# Designing a minibinder for a manganese transport regulator

The target is the manganese transport regulator from Clostridia bacterium.

Target sequence: MSKALTPSTQDYLEVILQLSENNHSTRITDIANALNITKASATQAIDTLINEKMVLKEKYGPVSLTKKGELAALKVKKMHKIIREFLVTVLQVDADIANKDACLIEHVISPQTIAGMIAFLEKGNYQISSDLDLKKAAELLKSDL

Starting minibinder sequence: MSSLEESRENVRRLRRIAEEGLRELERVDSLEEAIRLFRRFLEEVRQFPRHFSREMLSIFSETFTAFFRKFRRLSRQQ

Predicted starting complex, target first:
Amino acid sequence: MSKALTPSTQDYLEVILQLSENNHSTRITDIANALNITKASATQAIDTLINEKMVLKEKYGPVSLTKKGELAALKVKKMHKIIREFLVTVLQVDADIANKDACLIEHVISPQTIAGMIAFLEKGNYQISSDLDLKKAAELLKSDL
Amino acid sequence: MSSLEESRENVRRLRRIAEEGLRELERVDSLEEAIRLFRRFLEEVRQFPRHFSREMLSIFSETFTAFFRKFRRLSRQQ
């Protein structure tokens, strides 16, 4: 079976953030397993992220996010939640399906479109999930811009 | 059919679906109908293989942007 499209830079940052939250040392094999890819593919992607100053890795040490990398990962995680909320509350898409659609949309959506989506959700008086704070989301997505 | 030929066919199918959706959107004057149209578009998109090529992602992005712009316009009118 031919190999599918490789995970985006955003997917790697999200996975590293998630694994680091479990208080475990994050290794390249952990990332490869989480994304269901080869160790070689994960190594190549991590090298690219190191060059972009998103990730730190000492020889024989764990993979960790820089401050820049952590912020980028948090932004992606928040974009996913906003898109999912829009799909569920505005488009009335089933929650499980909305998660899959959000994964597709988050790769192609601009920060300006997300800001517009937040404004749309606020203005329209939709019943927003209690675990999503739209004002805090807007503030996070504006940082470093 | 080869993997490359299948990918090109998927691009053509997605483009056709997107263009048809956008033409229908031009005639829509209510937010509710625009939302229904977009839900239908998303349902058609889900029938494609889960791994989108760059060209398919571009088509999807342009289509999504156009729909969302229309949602905002109709929302201000209501």
């Amino acid at each position: 079976m031919s190999k599918a499209l490789t995970p985006s830079t955003q997917d790697y940052l999200e996975v590293i953030l998630q694994l680091s939250e479990n208080n475990h040392s994050t290794r390249i094999t952990d990332i490869a397993n989480a994304l269901n890819i080869t160790k070689a593919s994960a190594t190549q992607a991590i090298d690219t992220l190191i060059n972009e100053k998103m990730v730190l890795k000492e020889k024989y040490g764990p993979v960790s996010l820089t401050k820049k990398g952590e912020l980028a990962a948090l932004k992606v995680k928040k974009m996913h939640k906003i898109i999912r909320e829009f799909l569920v509350t505005v488009l009335q898409v089933d929650a499980d399906i909305a998660n899959k659609d959000a994964c597709l949309i988050e790769h192609v959506i601009s920060p300006q479109t997300i800001a517009g989506m937040i404004a749309f959700l606020e203005k329209g008086n939709y019943q927003i999930s209690s675990d999503l704070d739209l004002k805090k989301a807007a503030e996070l997505l504006k940082s470093d811009l | 059919m080869s993997s490359l030929e299948e990918s090109r066919e998927n691009v053509r199918r997605l483009r056709r679906i997107a263009e048809e959706g956008l033409r229908e959107l031009e005639r829509v004057d209510s937010l509710e109908e625009a939302i229904r149209l977009f839900r239908r578009f998303l349902e058609e998109v889900r029938q494609f293989p889960r791994h989108f090529s760059r060209e398919m992602l571009s088509i999807f992005s342009e289509t999504f942007t156009a729909f969302f712009r229309k949602f905002r316009r109709l929302s201000r009118q209501q």

All structures and outcomes here are computed rather than measured, with each effect inferred by comparing predicted interfaces.

## R39→Y/F52→T/F60→W/F64→Y

Is this candidate a poorer binder than the starting design? Yes, it is predicted to be far poorer, and it is dropped.

In the starting binder, R39 hydrogen-bonds to the backbone of target L91, and F52 rests on target L104. Binder F60 and F64, on helix 3, cover a largely hydrophobic patch including the target's I105, V108 and M117. The candidate has no reliable docked position. Larger or more polar rings may fit that patch badly, but no single replacement can be blamed.

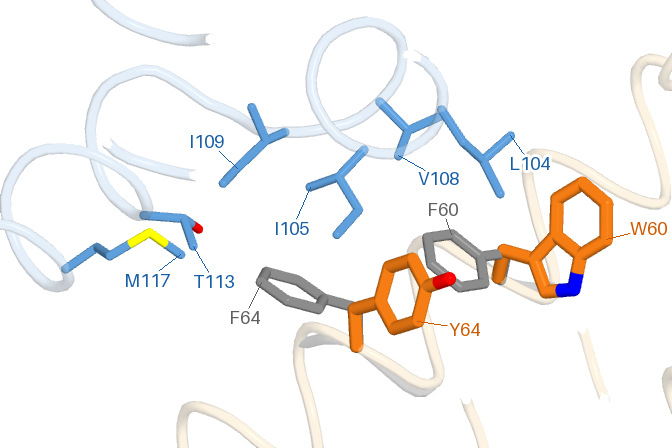
F64→Y and F60→W are laid onto the earlier pose near target L104, I105, V108 and M117, with old side chains gray, new ones orange and target residues blue. Here and below, any dashes link polar atoms that lie close in one sampled model; a bond that most other predictions lack is treated as absent in the text.

## V45→L

Is V45→L worse at binding than the best design so far? Yes, much worse in the prediction.

Binder V45, on helix 2, only grazes target L104, yet with leucine the model cannot place the binder confidently. So light a contact does not explain this, though the longer side chain may crowd its neighbors. Valine stays.

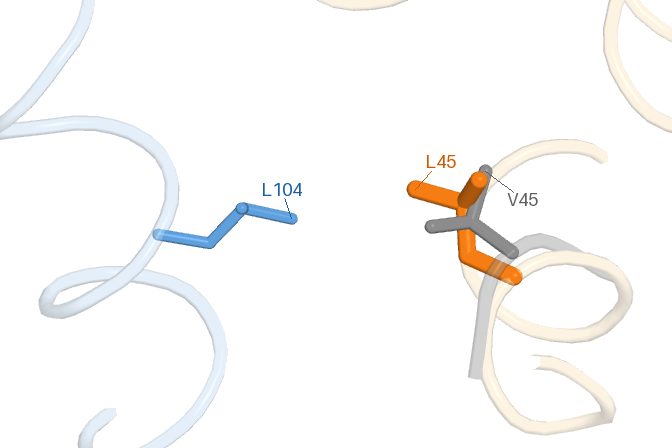
V45→L is laid onto the earlier pose beside target L104.

## R72→Y

What's the binding verdict on R72→Y? Unfavorable, with weaker predicted binding.

Binder R72, on helix 3, brushes target G116 and F120. Tyrosine could in principle stack against a phenylalanine, but here it makes no lasting contact. A flexible, charged side chain may suit this edge of the interface better, and arginine is kept.

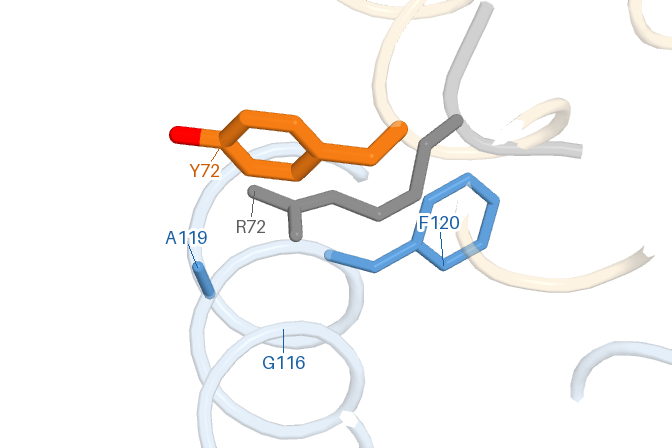
R72→Y is shown with target G116, A119 and F120.

## L31→A/L42→F/L57→A/R76→K

Does binding survive these replacements intact? No, it is predicted to weaken, so none is kept.

On binder helix 2, F42 packs against target L87, L91 and I105, where leucine made only glancing contacts, but A31 gives up leucine's contact with target F120. On helix 3, A57 still meets target V108, while K76 loses arginine's faint touch on target K123. Other contacts come and go, with binder F60 leaving target L104. The packing lost may outweigh the packing gained.

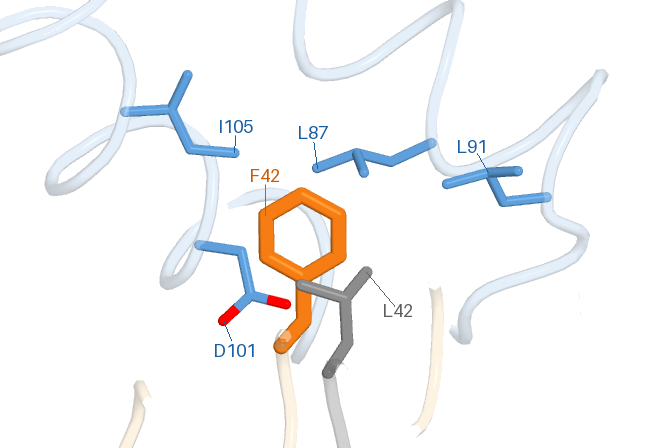
L42→F is shown with target L87, L91, D101 and I105.

## S61→K

Does binding rise after S61→K? Yes, it is predicted to rise, and this candidate becomes the best design so far.

Binder S61, on helix 3, packs against target V108 and hydrogen-bonds to its backbone. Lysine keeps the packing without the bond, so the contacts do not explain the gain. Its long hydrocarbon stem may cover the valine better, and lysine generally favors a helix more than serine does.

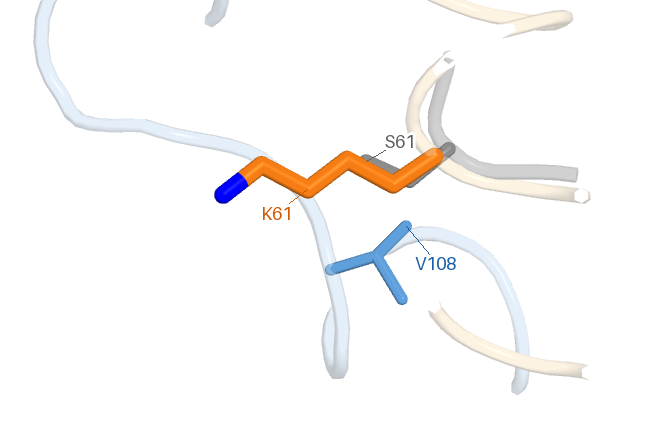
S61→K is shown beside target V108.

## H51→Y/F52→Q/S53→N/E55→D

Is this candidate a poorer binder than the best design so far? Yes, the model finds it far poorer, and it is set aside.

In the binder's loop before helix 3, Y51 reaches target P7, where histidine skimmed target L5. Polar Q52 loses phenylalanine's hold on target L104, and binder positions 53 and 55 remain out of steady contact. Binder L57 and F60 also lose packing on target V108 and I105, respectively. Removing the ring at 52 is a plausible cause, though it is not isolated here.

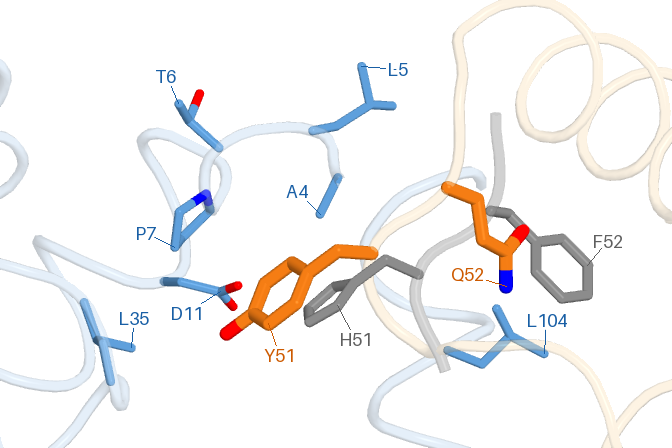
H51→Y and F52→Q are shown with target residues including L5, P7 and L104.

## I35→L/E55→K/F68→Y/R76→M

Is this candidate worse at binding than the best design so far? Yes, it is predicted to be much worse and is not kept.

Binder I35, on helix 2, packs on target V90 and L91, while F68, on helix 3, nestles among target F86, T113, G116, M117 and F120. Binder E55 and R76 contribute little contact. After the replacements, no convincing complex forms. Tyrosine's hydroxyl may be hard to bury at 68, but the other changes could also matter.

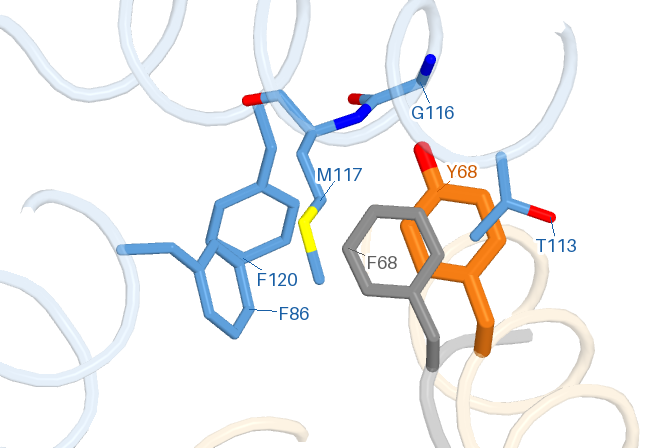
F68→Y is shown among target F86, T113, G116, M117 and F120.

## R72→F

What's the binding verdict on R72→F? Strongly unfavorable, with far weaker computed binding.

Arginine lightly touches target G116 and F120, and phenylalanine keeps only a slight touch on F120. That small difference does not account for so large a fall. As with tyrosine, a ring at binder position 72 finds no firm packing, and arginine remains.

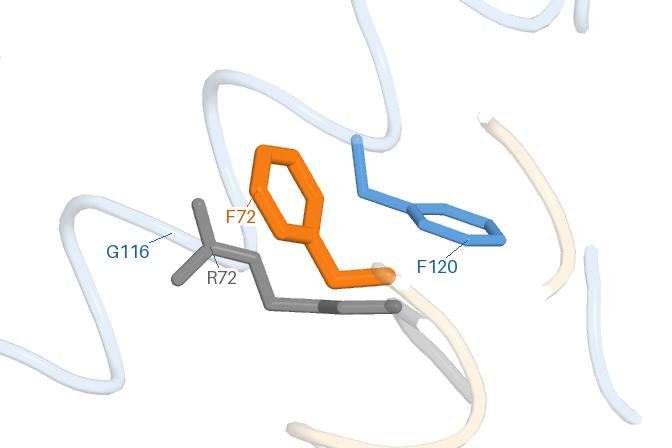
R72→F is shown with target G116 and F120.

## S53→L

Does binding survive S53→L intact? No, it weakens sharply in the prediction, so serine stays.

Binder S53 sits in the loop with no steady target contact. Leucine reaches target L104, but the binder shifts: its F52 leaves L104, and its F60 leaves target I105 and V108. The new hydrophobic contact seems to compete with a better existing arrangement.

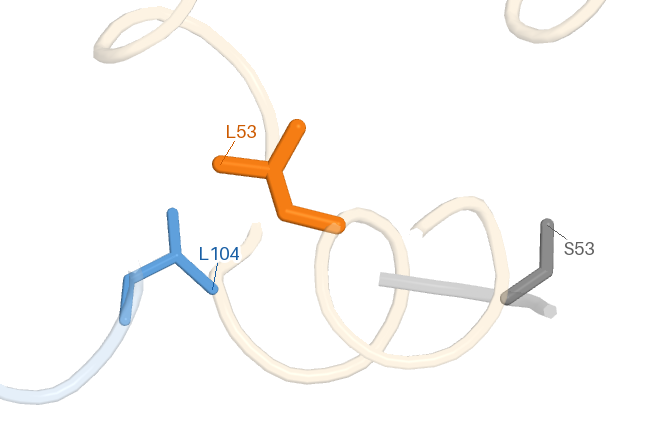
S53→L is shown beside target L104, with the old binder laid onto the new pose.

## R46→Y

Does binding rise after R46→Y? No, it is predicted to fall steeply.

Binder R46, on helix 2, lies against target I97 and forms a salt bridge with target D101. Tyrosine has no positive charge to offer the aspartate, and the candidate lacks a dependable pose. The charge pair probably helps position the binder, and arginine is retained.

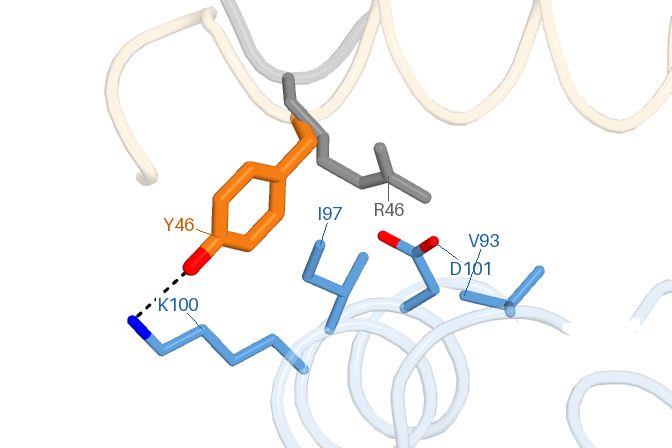
R46→Y is shown with target V93, I97, K100 and D101.

## F52→M

Is F52→M a poorer binder than the best design so far? Yes, it is modelled as poorer and is dropped.

Methionine in the binder's loop packs on target L104, just as phenylalanine does, so the contact alone does not explain the decline. A broad, rigid ring may cover the leucine better than a flexible chain.

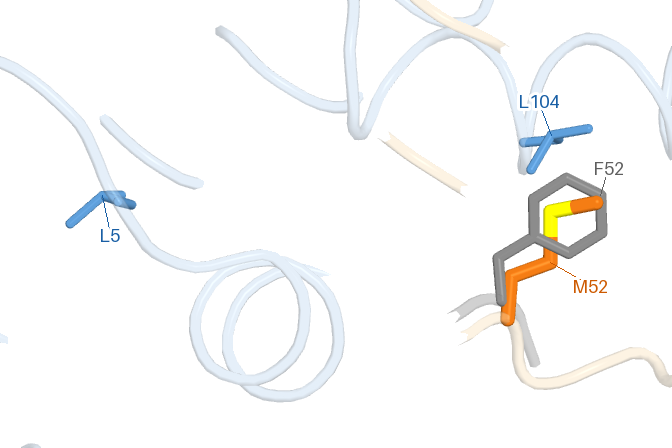
F52→M is shown with target L5 and L104.

## K61→P

Is K61→P worse at binding than the best design so far? Yes, it is predicted to be far worse, so lysine stays.

Lysine packs on target V108, whereas proline only skims V108 and T113. Binder T65 gains a hydrogen bond to target T113, but binder F60 loses target L104 and I105. Proline cannot donate a backbone hydrogen bond and probably distorts helix 3, which carries much of the interface.

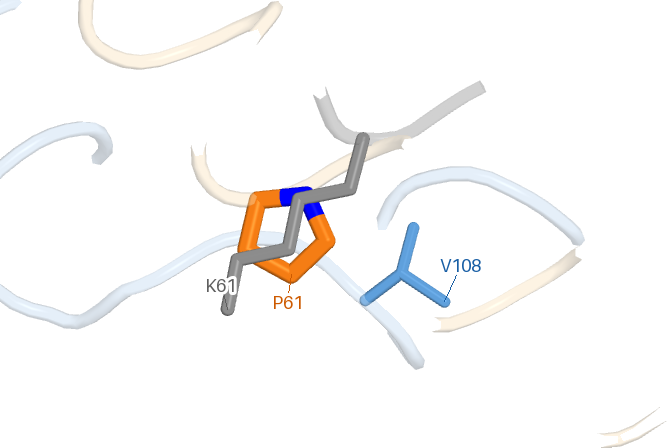
K61→P is shown beside target V108.

## F38→M

What's the binding verdict on F38→M? Favorable, with stronger predicted binding, and methionine joins K61 in the best design so far.

Binder F38, on helix 2, packs on target L91. Methionine keeps that contact and adds target F86. Its flexible, nonpolar chain may settle between those residues more easily than a rigid ring. The replacement that fares poorly at binder position 52 thus helps here.

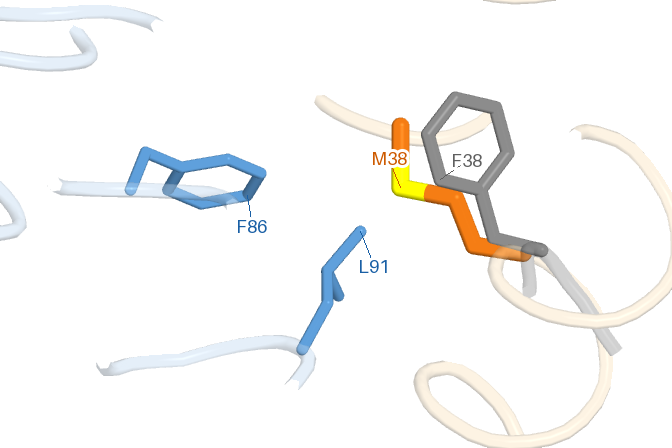
F38→M is shown with target F86 and L91.

## F68→K

Does binding survive F68→K intact? No, the prediction is much weaker, and phenylalanine stays.

Binder F68 fills the space lined by target F86, T113, G116, M117 and F120, where the glycine's lack of a side chain likely leaves room for a ring. With lysine, no trustworthy pose emerges. Burying a charge among these mostly nonpolar residues would be costly.

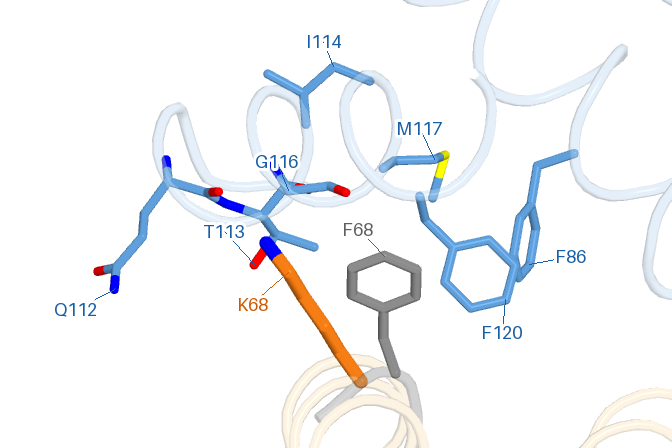
F68→K is laid onto the earlier pose among target residues including F86, G116, M117 and F120.

## F64→H

Does binding rise after F64→H? No, it is predicted to drop sharply, and the candidate is discarded.

Binder F64 now packs on target I105 and M117. With histidine, the binder cannot be docked with confidence. Those hydrocarbon-rich side chains offer little to a polar ring's nitrogens. The earlier candidate carrying tyrosine here is consistent with a preference for a wholly nonpolar ring.

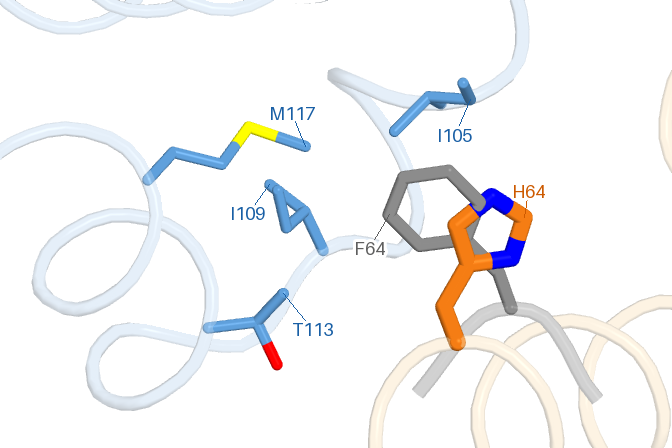
F64→H is shown with target I105, I109, T113 and M117.

## M38→E/R39→F/L42→I/L57→A

Is this candidate a poorer binder than the best design so far? Yes, far poorer by prediction, and nothing is carried forward.

Binder M38 packs on target F86 and L91, and R39 hydrogen-bonds to the backbone of that leucine. Binder L42 lightly touches the same area, and L57 meets target V108. The candidate has no settled pose. Glutamate brings charge to a greasy patch, and phenylalanine cannot make arginine's hydrogen bond, but the effects cannot be separated.

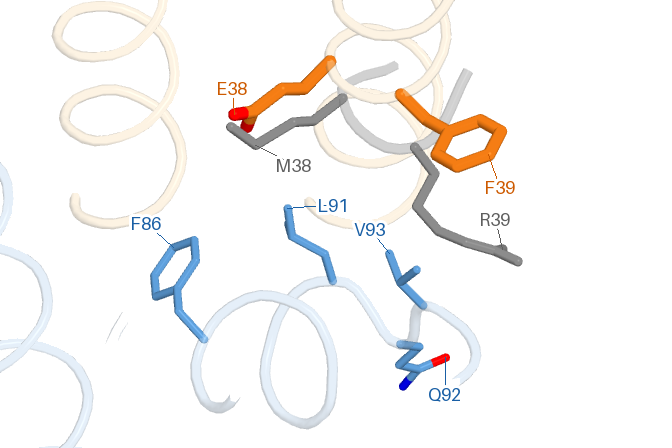
M38→E and R39→F are shown with target F86, L91, Q92 and V93.

## R46→H

Is R46→H worse at binding than the best design so far? Yes, it is computed to be much worse, so arginine remains.

Histidine keeps the contact with target I97, adds target K100 and hydrogen-bonds to target D101, but the salt bridge is gone. Histidine is mostly uncharged at neutral pH. Together with the tyrosine result, this suggests that binder position 46 needs arginine's charge and reach.

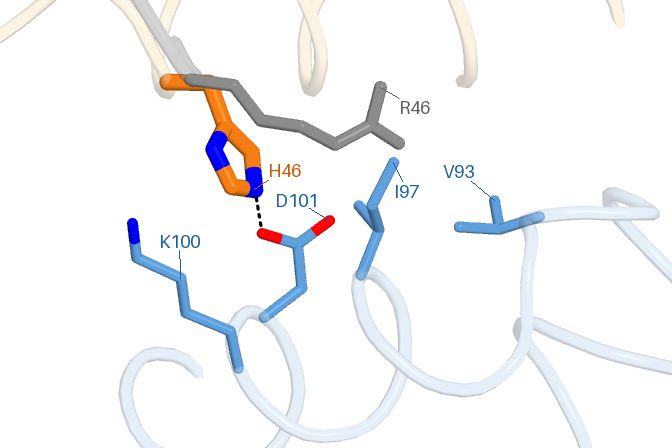
R46→H is shown with target V93, I97, K100 and D101.

## A34→I/H51→D/F71→L/S75→Q

What's the binding verdict on these replacements? Favorable, with stronger predicted binding, and all are kept.

Binder positions 34 and 51 have no steady target contact before or after. On helix 3, L71 keeps target F86 and F120 but gives up phenylalanine's contacts with V90 and L91. Where serine only packed on target F120, the longer Q75 also hydrogen-bonds to its backbone and reaches target K123. Binder R72 now packs on target A119 and F120, while binder R39 loses its packing on L91. A closer fit around F120 may explain the gain, though no replacement can be credited alone.

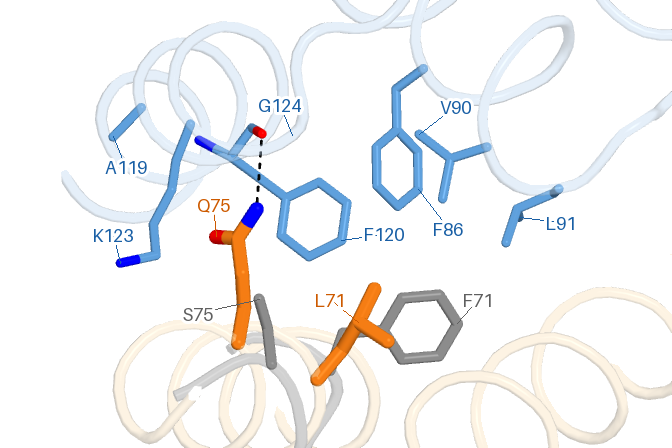
F71→L and S75→Q are shown with target residues including F86, F120 and K123.

## The final design

The best design overall carries A34→I/F38→M/H51→D/S61→K/F71→L/S75→Q. It has a confidently modelled interface and is predicted to bind far better than the starting design.

Final sequence: MSSLEESRENVRRLRRIAEEGLRELERVDSLEEIIRLMRRFLEEVRQFPRDFSREMLSIFKETFTAFFRKLRRLQRQQ

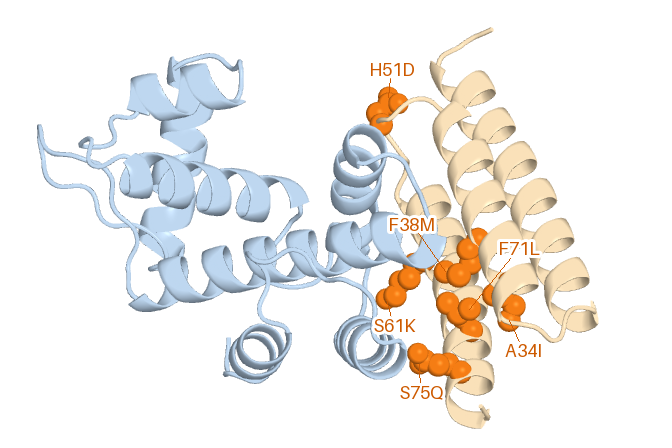
The whole final complex is shown with the target pale blue, the binder pale orange and the side chains that differ from the start as orange spheres.

## What does this target want from a binder?

The predictions favor a mostly hydrophobic face built on binder helices 2 and 3. Phenylalanines at binder positions 52, 60, 64 and 68, helped by L57, cover the target from L104, I105 and V108 across to M117 and F120. Binder I35 and a flexible methionine at 38 supply nonpolar packing around target F86, V90 and L91.

Around that core, the predictions favor arginine at binder position 46 to pair with target D101, and lysine over serine at 61 beside target V108. Near target F120, they favor keeping binder R72, along with L71 and Q75, which are supported only as part of a group.

They disfavor polar or charged side chains at binder positions 64 and 68, aromatic rings at 46 and 72, proline at 61, methionine at 52, and leucine at 45 or 53. An added contact is no guarantee of better predicted binding, especially when it displaces existing packing or costs the salt bridge.